# Designing a nanobody against an LprI domain

Let's begin with a tyrosine. It sits on a loop beside arginine-rich helices, and together they form the site on our target, a lysozyme inhibitor LprI N-terminal domain-containing protein from Methylobacteriaceae.

Here is the target: MQTNRLAETEAVLARTDQAWRSEMTRLYGPDGVLRFGYSQEGRGADGTPVRRAYEARRHAVALWRHERRVEA

And here is our starting nanobody: QLQLVESGGGLVQPGGSLRLSCEASGFTVSDHFMYWYRQAPGKQRELVAFILSASLISYADSVKGRFTISRDNAKNTVYLQMNSLRPEDTAIYYCAKEDLSGDDDRIYWGKGTPVTVSS

Every structure and binding outcome here is predicted, not measured. Numbering runs sequentially along each chain rather than following an antibody scheme. Mutations are always in the binder, and each variant is made from the running best.

1. We start in CDR3 with Arg106→His, where the arginine only grazes target Tyr38. Predicted affinity comes out about level, so we keep the starting design. Histidine grazes the same tyrosine, suggesting a peripheral position.

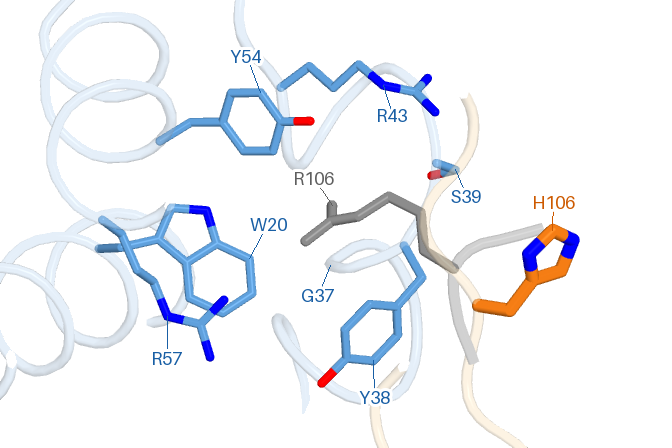
Arg106→His near target Tyr38, with the old side chain gray, the new one orange and target residues blue. The close-ups each come from a single predicted structure, whose polar contacts are dashed; only those that persist from model to model count as bonds in the text.

2. Ser101, also in CDR3, has no lasting contact. Introduce Ser101→Gly and you get no real shift in predicted binding, so serine stays. Glycine brushes target Arg58 and Arg65. Neighboring binder residues engage target Arg57 and Arg58 while binder Phe33 and Ser53 lose some packing, and these changes may cancel.

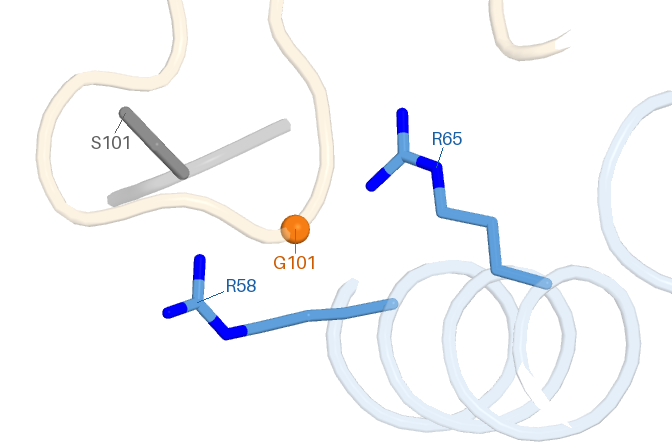
Ser101→Gly near target Arg58 and Arg65, with the old binder laid onto the new pose.

3. Now take Tyr35→Trp + Leu56→Tyr + Glu98→Ile + Gly102→Asp. Tyr35 hydrogen-bonds to target Arg21, Leu56 rests on target Leu13 and Ala14, Glu98 pairs with target Arg57, and Gly102 skims target Arg58. Against the running best, this variant likely loses heavily on binding. No reliable complex emerges, and we cannot single out a cause.

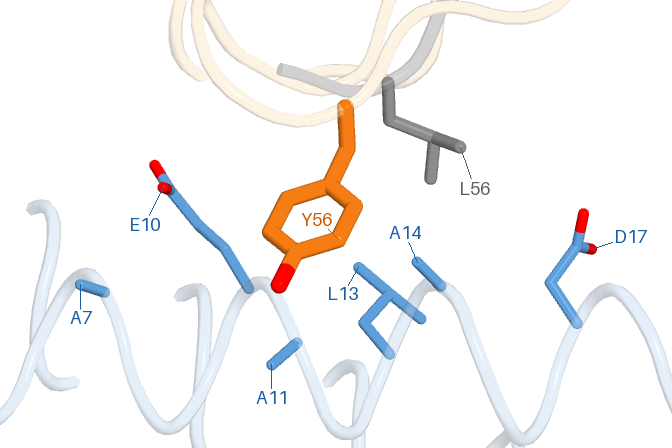
Leu56→Tyr beside target Glu10, Leu13, Ala14 and Asp17.

4. Glu98→Tyr replaces just that CDR3 glutamate, which lies against target Tyr38 and forms a salt bridge with target Arg57. Predicted affinity falls steeply. The binder's placement becomes uncertain, plausibly because a bulky, neutral ring cannot stand in for the acid that balances the arginine.

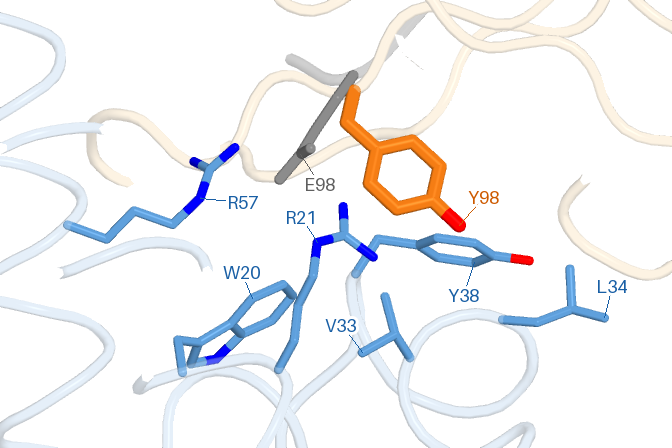
Glu98→Tyr among target Trp20, Arg21, Tyr38 and Arg57.

5. Next is Asp31→Glu + Phe33→Tyr + Ser55→Gly + Asp104→Leu. Asp31 engages target Arg65 and Arg68, Phe33 lies against target Asp17 and Arg57, Ser55 hydrogen-bonds to target Glu10, and Asp104 has no regular partner. Introduce these and you get a large decline in predicted binding. Without a trustworthy pose, the reason stays open.

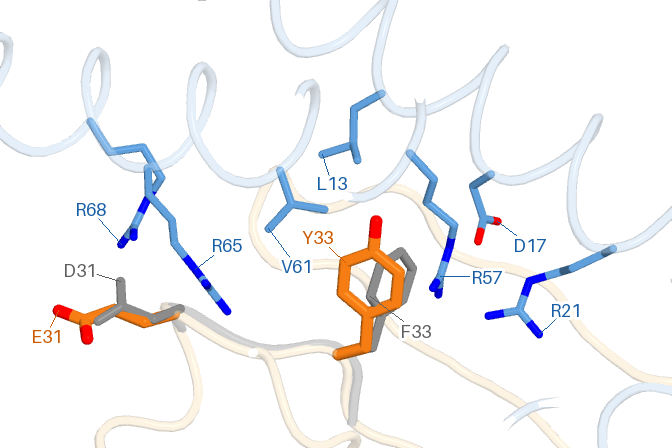
Phe33→Tyr + Asp31→Glu near target Asp17, Arg57, Arg65 and Arg68, with the variant laid onto the earlier pose.

6. Ser55→Lys changes the CDR2 serine that hydrogen-bonds to target Glu10. Against the running best, it likely ties on binding, and we keep serine. Lysine makes a salt bridge with that glutamate, but binder Ser30 loses a hydrogen bond to target Arg68, perhaps offsetting it.

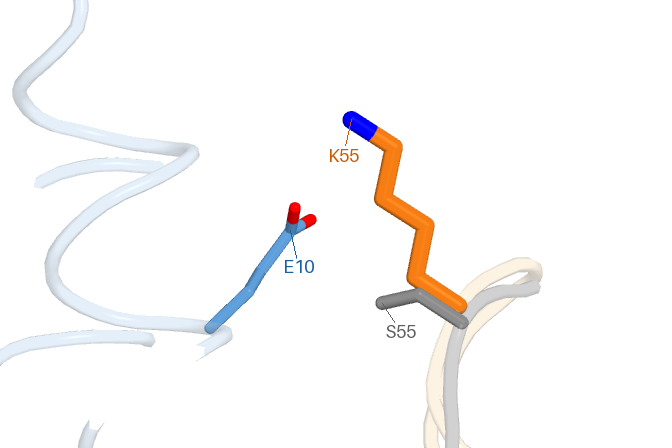
Ser55→Lys beside target Glu10.

7. Leu100→Ile reshapes a CDR3 side chain resting on target Val61. Predicted affinity rises, and this becomes the running best. Isoleucine keeps that contact and reaches target Arg58, while its backbone hydrogen-bonds to target Arg65. Binder Glu98, Gly102 and Asp105 gain polar contacts too, so branching nearer the backbone may seat the whole loop better.

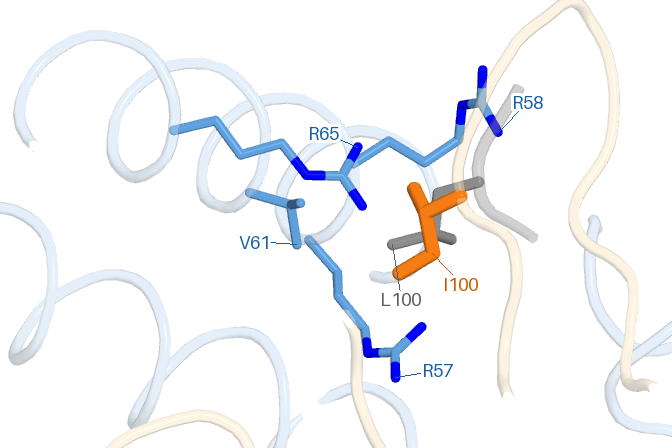
Leu100→Ile among target Arg57, Arg58, Val61 and Arg65.

8. Consider Phe33→Ile + Phe50→Asn + Leu56→Thr + Ile100→Val. Phe33 now touches target Leu13, Asp17 and Arg57, Phe50 covers target Arg21, Leu56 meets target Leu13 and Ala14, and Ile100 spans target Arg58 and Val61. What you get is a sharp decline in modelled binding. Ile33 shifts toward target Trp64 and Thr56 toward target Glu10, while Asn50 and Val100 make only glancing contacts. Collectively, the smaller side chains probably fill the interface less well.

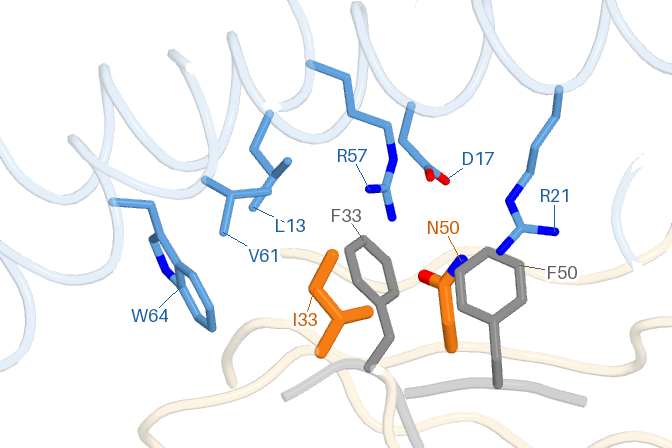
Phe33→Ile + Phe50→Asn near target Leu13, Asp17, Arg21 and Trp64.

9. Ser30→Lys alters a CDR1 serine that hydrogen-bonds to target Arg68 through both backbone and side chain. Against the running best, it is predicted to lose on binding. The backbone bond survives, but lysine puts a positive charge beside the arginine, making repulsion a reasonable explanation.

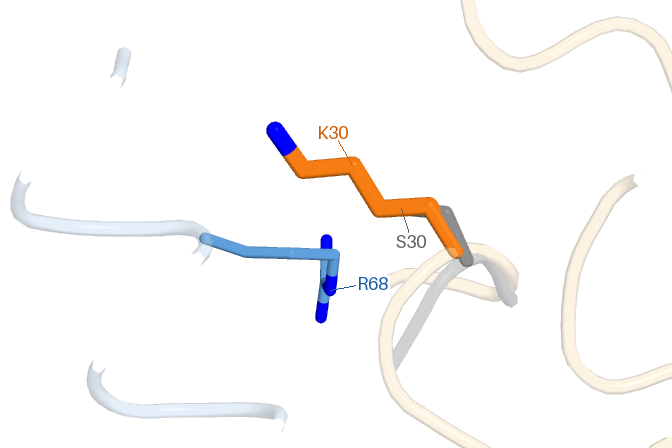
Ser30→Lys beside target Arg68.

10. Now we have Asp31→Asn + Phe33→Lys + Phe50→Asn + Gly102→Glu. Asp31 pairs with target Arg68, the phenylalanines cover the patch around target Asp17 and Arg21, and Gly102's backbone bonds to target Arg58. Predicted affinity drops. Lys33 forms a salt bridge with target Asp17 but sits near positive target Arg21, and the other new residues make little or no contact. The new pairing apparently cannot repay the combined losses.

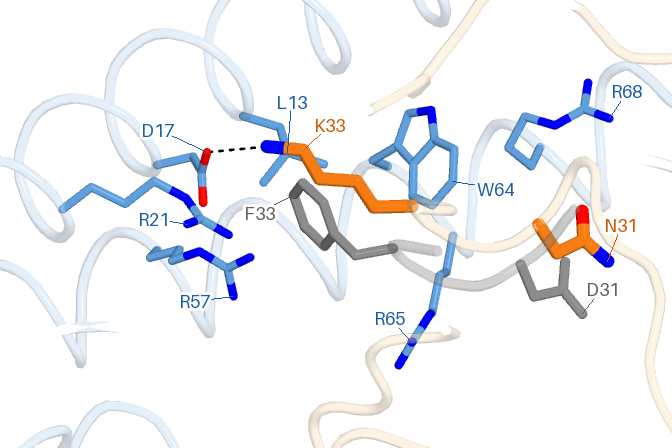
Phe33→Lys + Asp31→Asn near target Asp17, Arg21, Arg65 and Arg68.

11. In CDR3, Ile107 leans on target Tyr38. Introduce Ile107→Tyr and you get a large decline in expected binding. No dependable arrangement is found; perhaps the space beside the target's tyrosine cannot take another ring here.

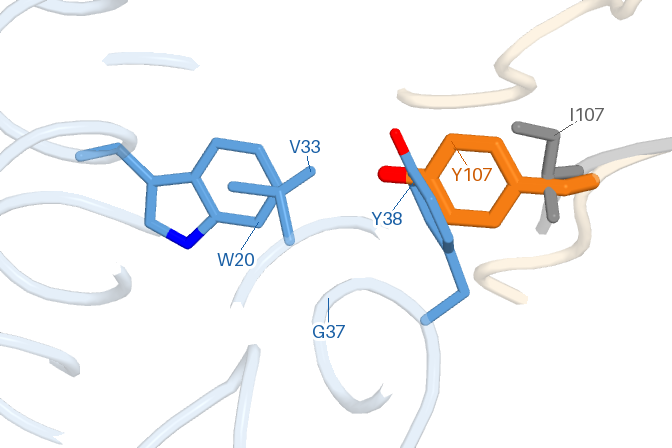
Ile107→Tyr near target Trp20, Val33, Gly37 and Tyr38, with the variant laid onto the earlier pose.

12. Next comes Phe33→Tyr + Phe50→Asp + Ile100→Tyr + Asp103→Thr. The phenylalanines and isoleucine supply packing across target Arg21, Arg57 and Val61, whereas Asp103 just brushes target Tyr54 and Arg58. Against the running best, the variant likely loses by a wide margin on binding. Its pose is unresolved, so disrupted packing is only a guess.

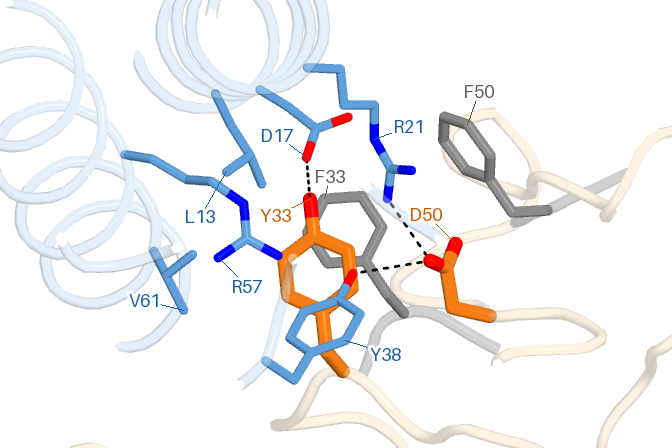
Phe33→Tyr + Phe50→Asp near target Asp17, Arg21 and Arg57.

13. Take His32→Tyr + Ser101→Asp + Asp105→Pro + Arg106→His. His32 hydrogen-bonds to target Arg65, Asp105 touches target Tyr38 and pairs with target Arg57 and Arg58, and Ser101 and Arg106 make only light contact. Predicted affinity improves, and all four mutations carry forward. Asp101 forms a salt bridge with target Arg65 and a backbone hydrogen bond with target Arg58. Pro105 nestles against target Tyr38, Gly42, Arg43 and Tyr54, bonding backbone to backbone with target Ser39. Tyr32 and His106 hardly engage. The aspartate and proline look influential, but no variant isolates either.

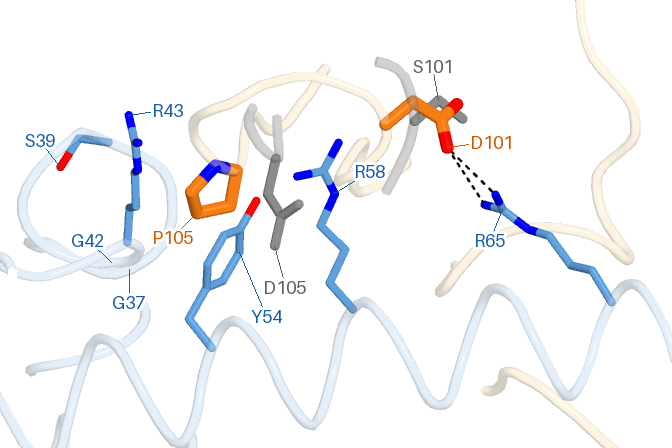
Asp105→Pro + Ser101→Asp among target Ser39, Gly42, Arg43, Tyr54, Arg58 and Arg65.

14. In CDR3, Asp104 now touches target Gln40 and forms a salt bridge with target Arg43. Introduce Asp104→Tyr and you get an improvement in predicted binding, giving a new running best. The ring lies along target Tyr38, Ser39 and Gln40, and binder Gly102 moves its backbone bond from target Arg58 to Tyr54. Broader packing on this loop seems to outweigh the lost charge pair.

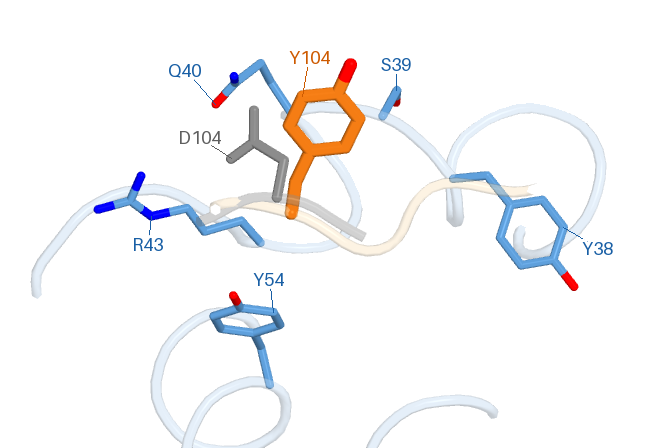
Asp104→Tyr beside target Tyr38, Ser39, Gln40 and Arg43.

15. Leu52→Trp enlarges a CDR2 residue that contacts target Leu13 and Trp64. Against the running best, it likely loses on binding. Tryptophan keeps only the leucine contact, and binder Ser53 also leaves target Trp64, turning to target Glu10. The extra bulk may displace CDR2.

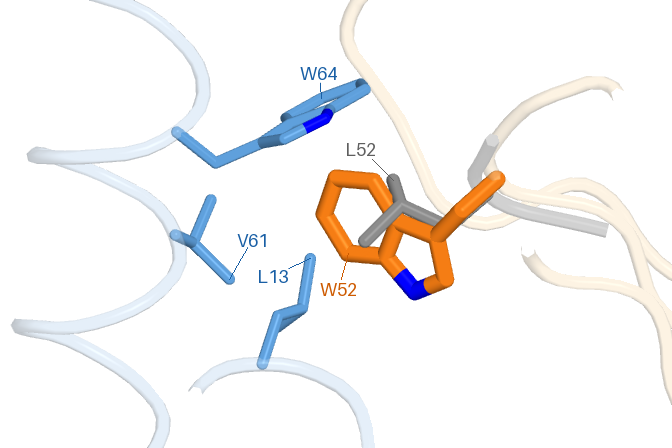
Leu52→Trp near target Leu13, Val61 and Trp64.

16. Now consider Phe33→Trp + Leu52→Asn + Tyr104→Ser + Pro105→Thr. Phe33 meets target Asp17 and Arg57, Leu52 meets target Leu13 and Trp64, and Tyr104 and Pro105 hold the target's Tyr38 loop. Predicted affinity falls sharply. There is no credible pose to inspect, though changing so much packing together could well spoil the fit.

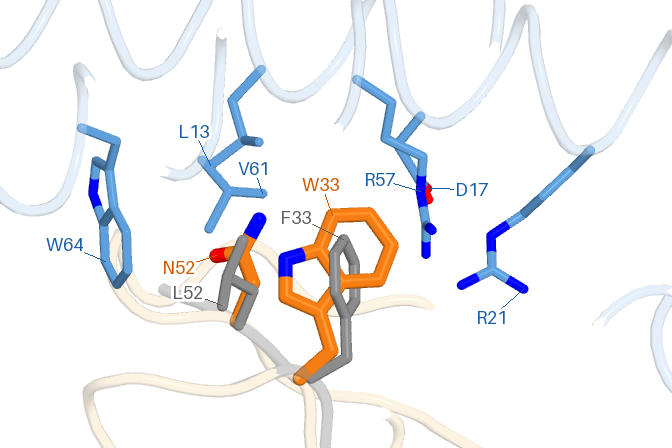
Phe33→Trp + Leu52→Asn near target Leu13, Asp17, Arg57 and Trp64, with the variant laid onto the earlier pose.

17. In CDR3, Asp103 makes a backbone hydrogen bond to target Arg43. Introduce Asp103→Glu and you get essentially no shift in computed binding, so aspartate stays. The backbone bond now goes to target Tyr54, apparently an even trade.

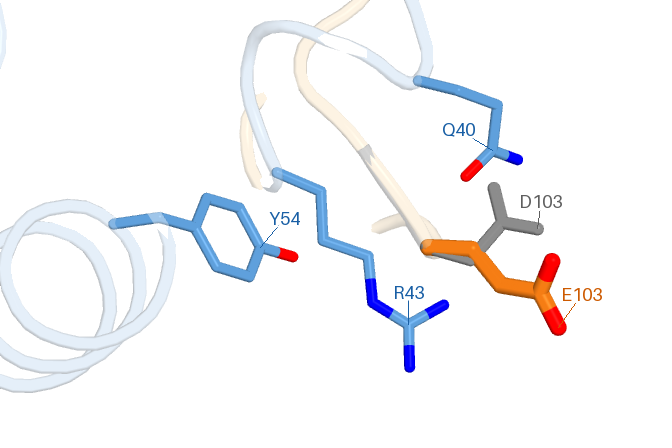
Asp103→Glu near target Gln40, Arg43 and Tyr54.

Our overall best, then, is variant 14, predicted to bind far better than the start. It carries His32→Tyr + Leu100→Ile + Ser101→Asp + Asp104→Tyr + Asp105→Pro + Arg106→His.

Here is its sequence: QLQLVESGGGLVQPGGSLRLSCEASGFTVSDYFMYWYRQAPGKQRELVAFILSASLISYADSVKGRFTISRDNAKNTVYLQMNSLRPEDTAIYYCAKEDIDGDYPHIYWGKGTPVTVSS

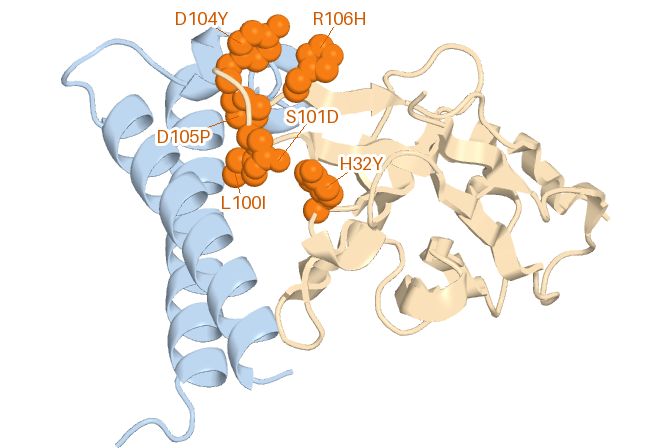
The final complex, with the target pale blue, the binder pale orange and side chains that differ from the start as orange spheres.

So what does this target want? Along its helices, the predictions favor acids facing arginines: binder Asp31, Glu98 and Asp101 meet target Arg68, Arg57 and Arg65, respectively. They also favor well-fitted hydrophobic side chains, with isoleucine over leucine at binder position 100 and leucine over tryptophan at 52. Binder Phe33, Phe50 and Leu56 add packing, though they are only ever changed alongside other residues.

Around target Tyr38, the predictions favor close packing from binder Tyr37, Tyr104, Pro105 and Ile107, even at the price of a salt bridge. They argue against tyrosine at binder positions 98 and 107, a positive charge at 30, and shrinking several packing residues together.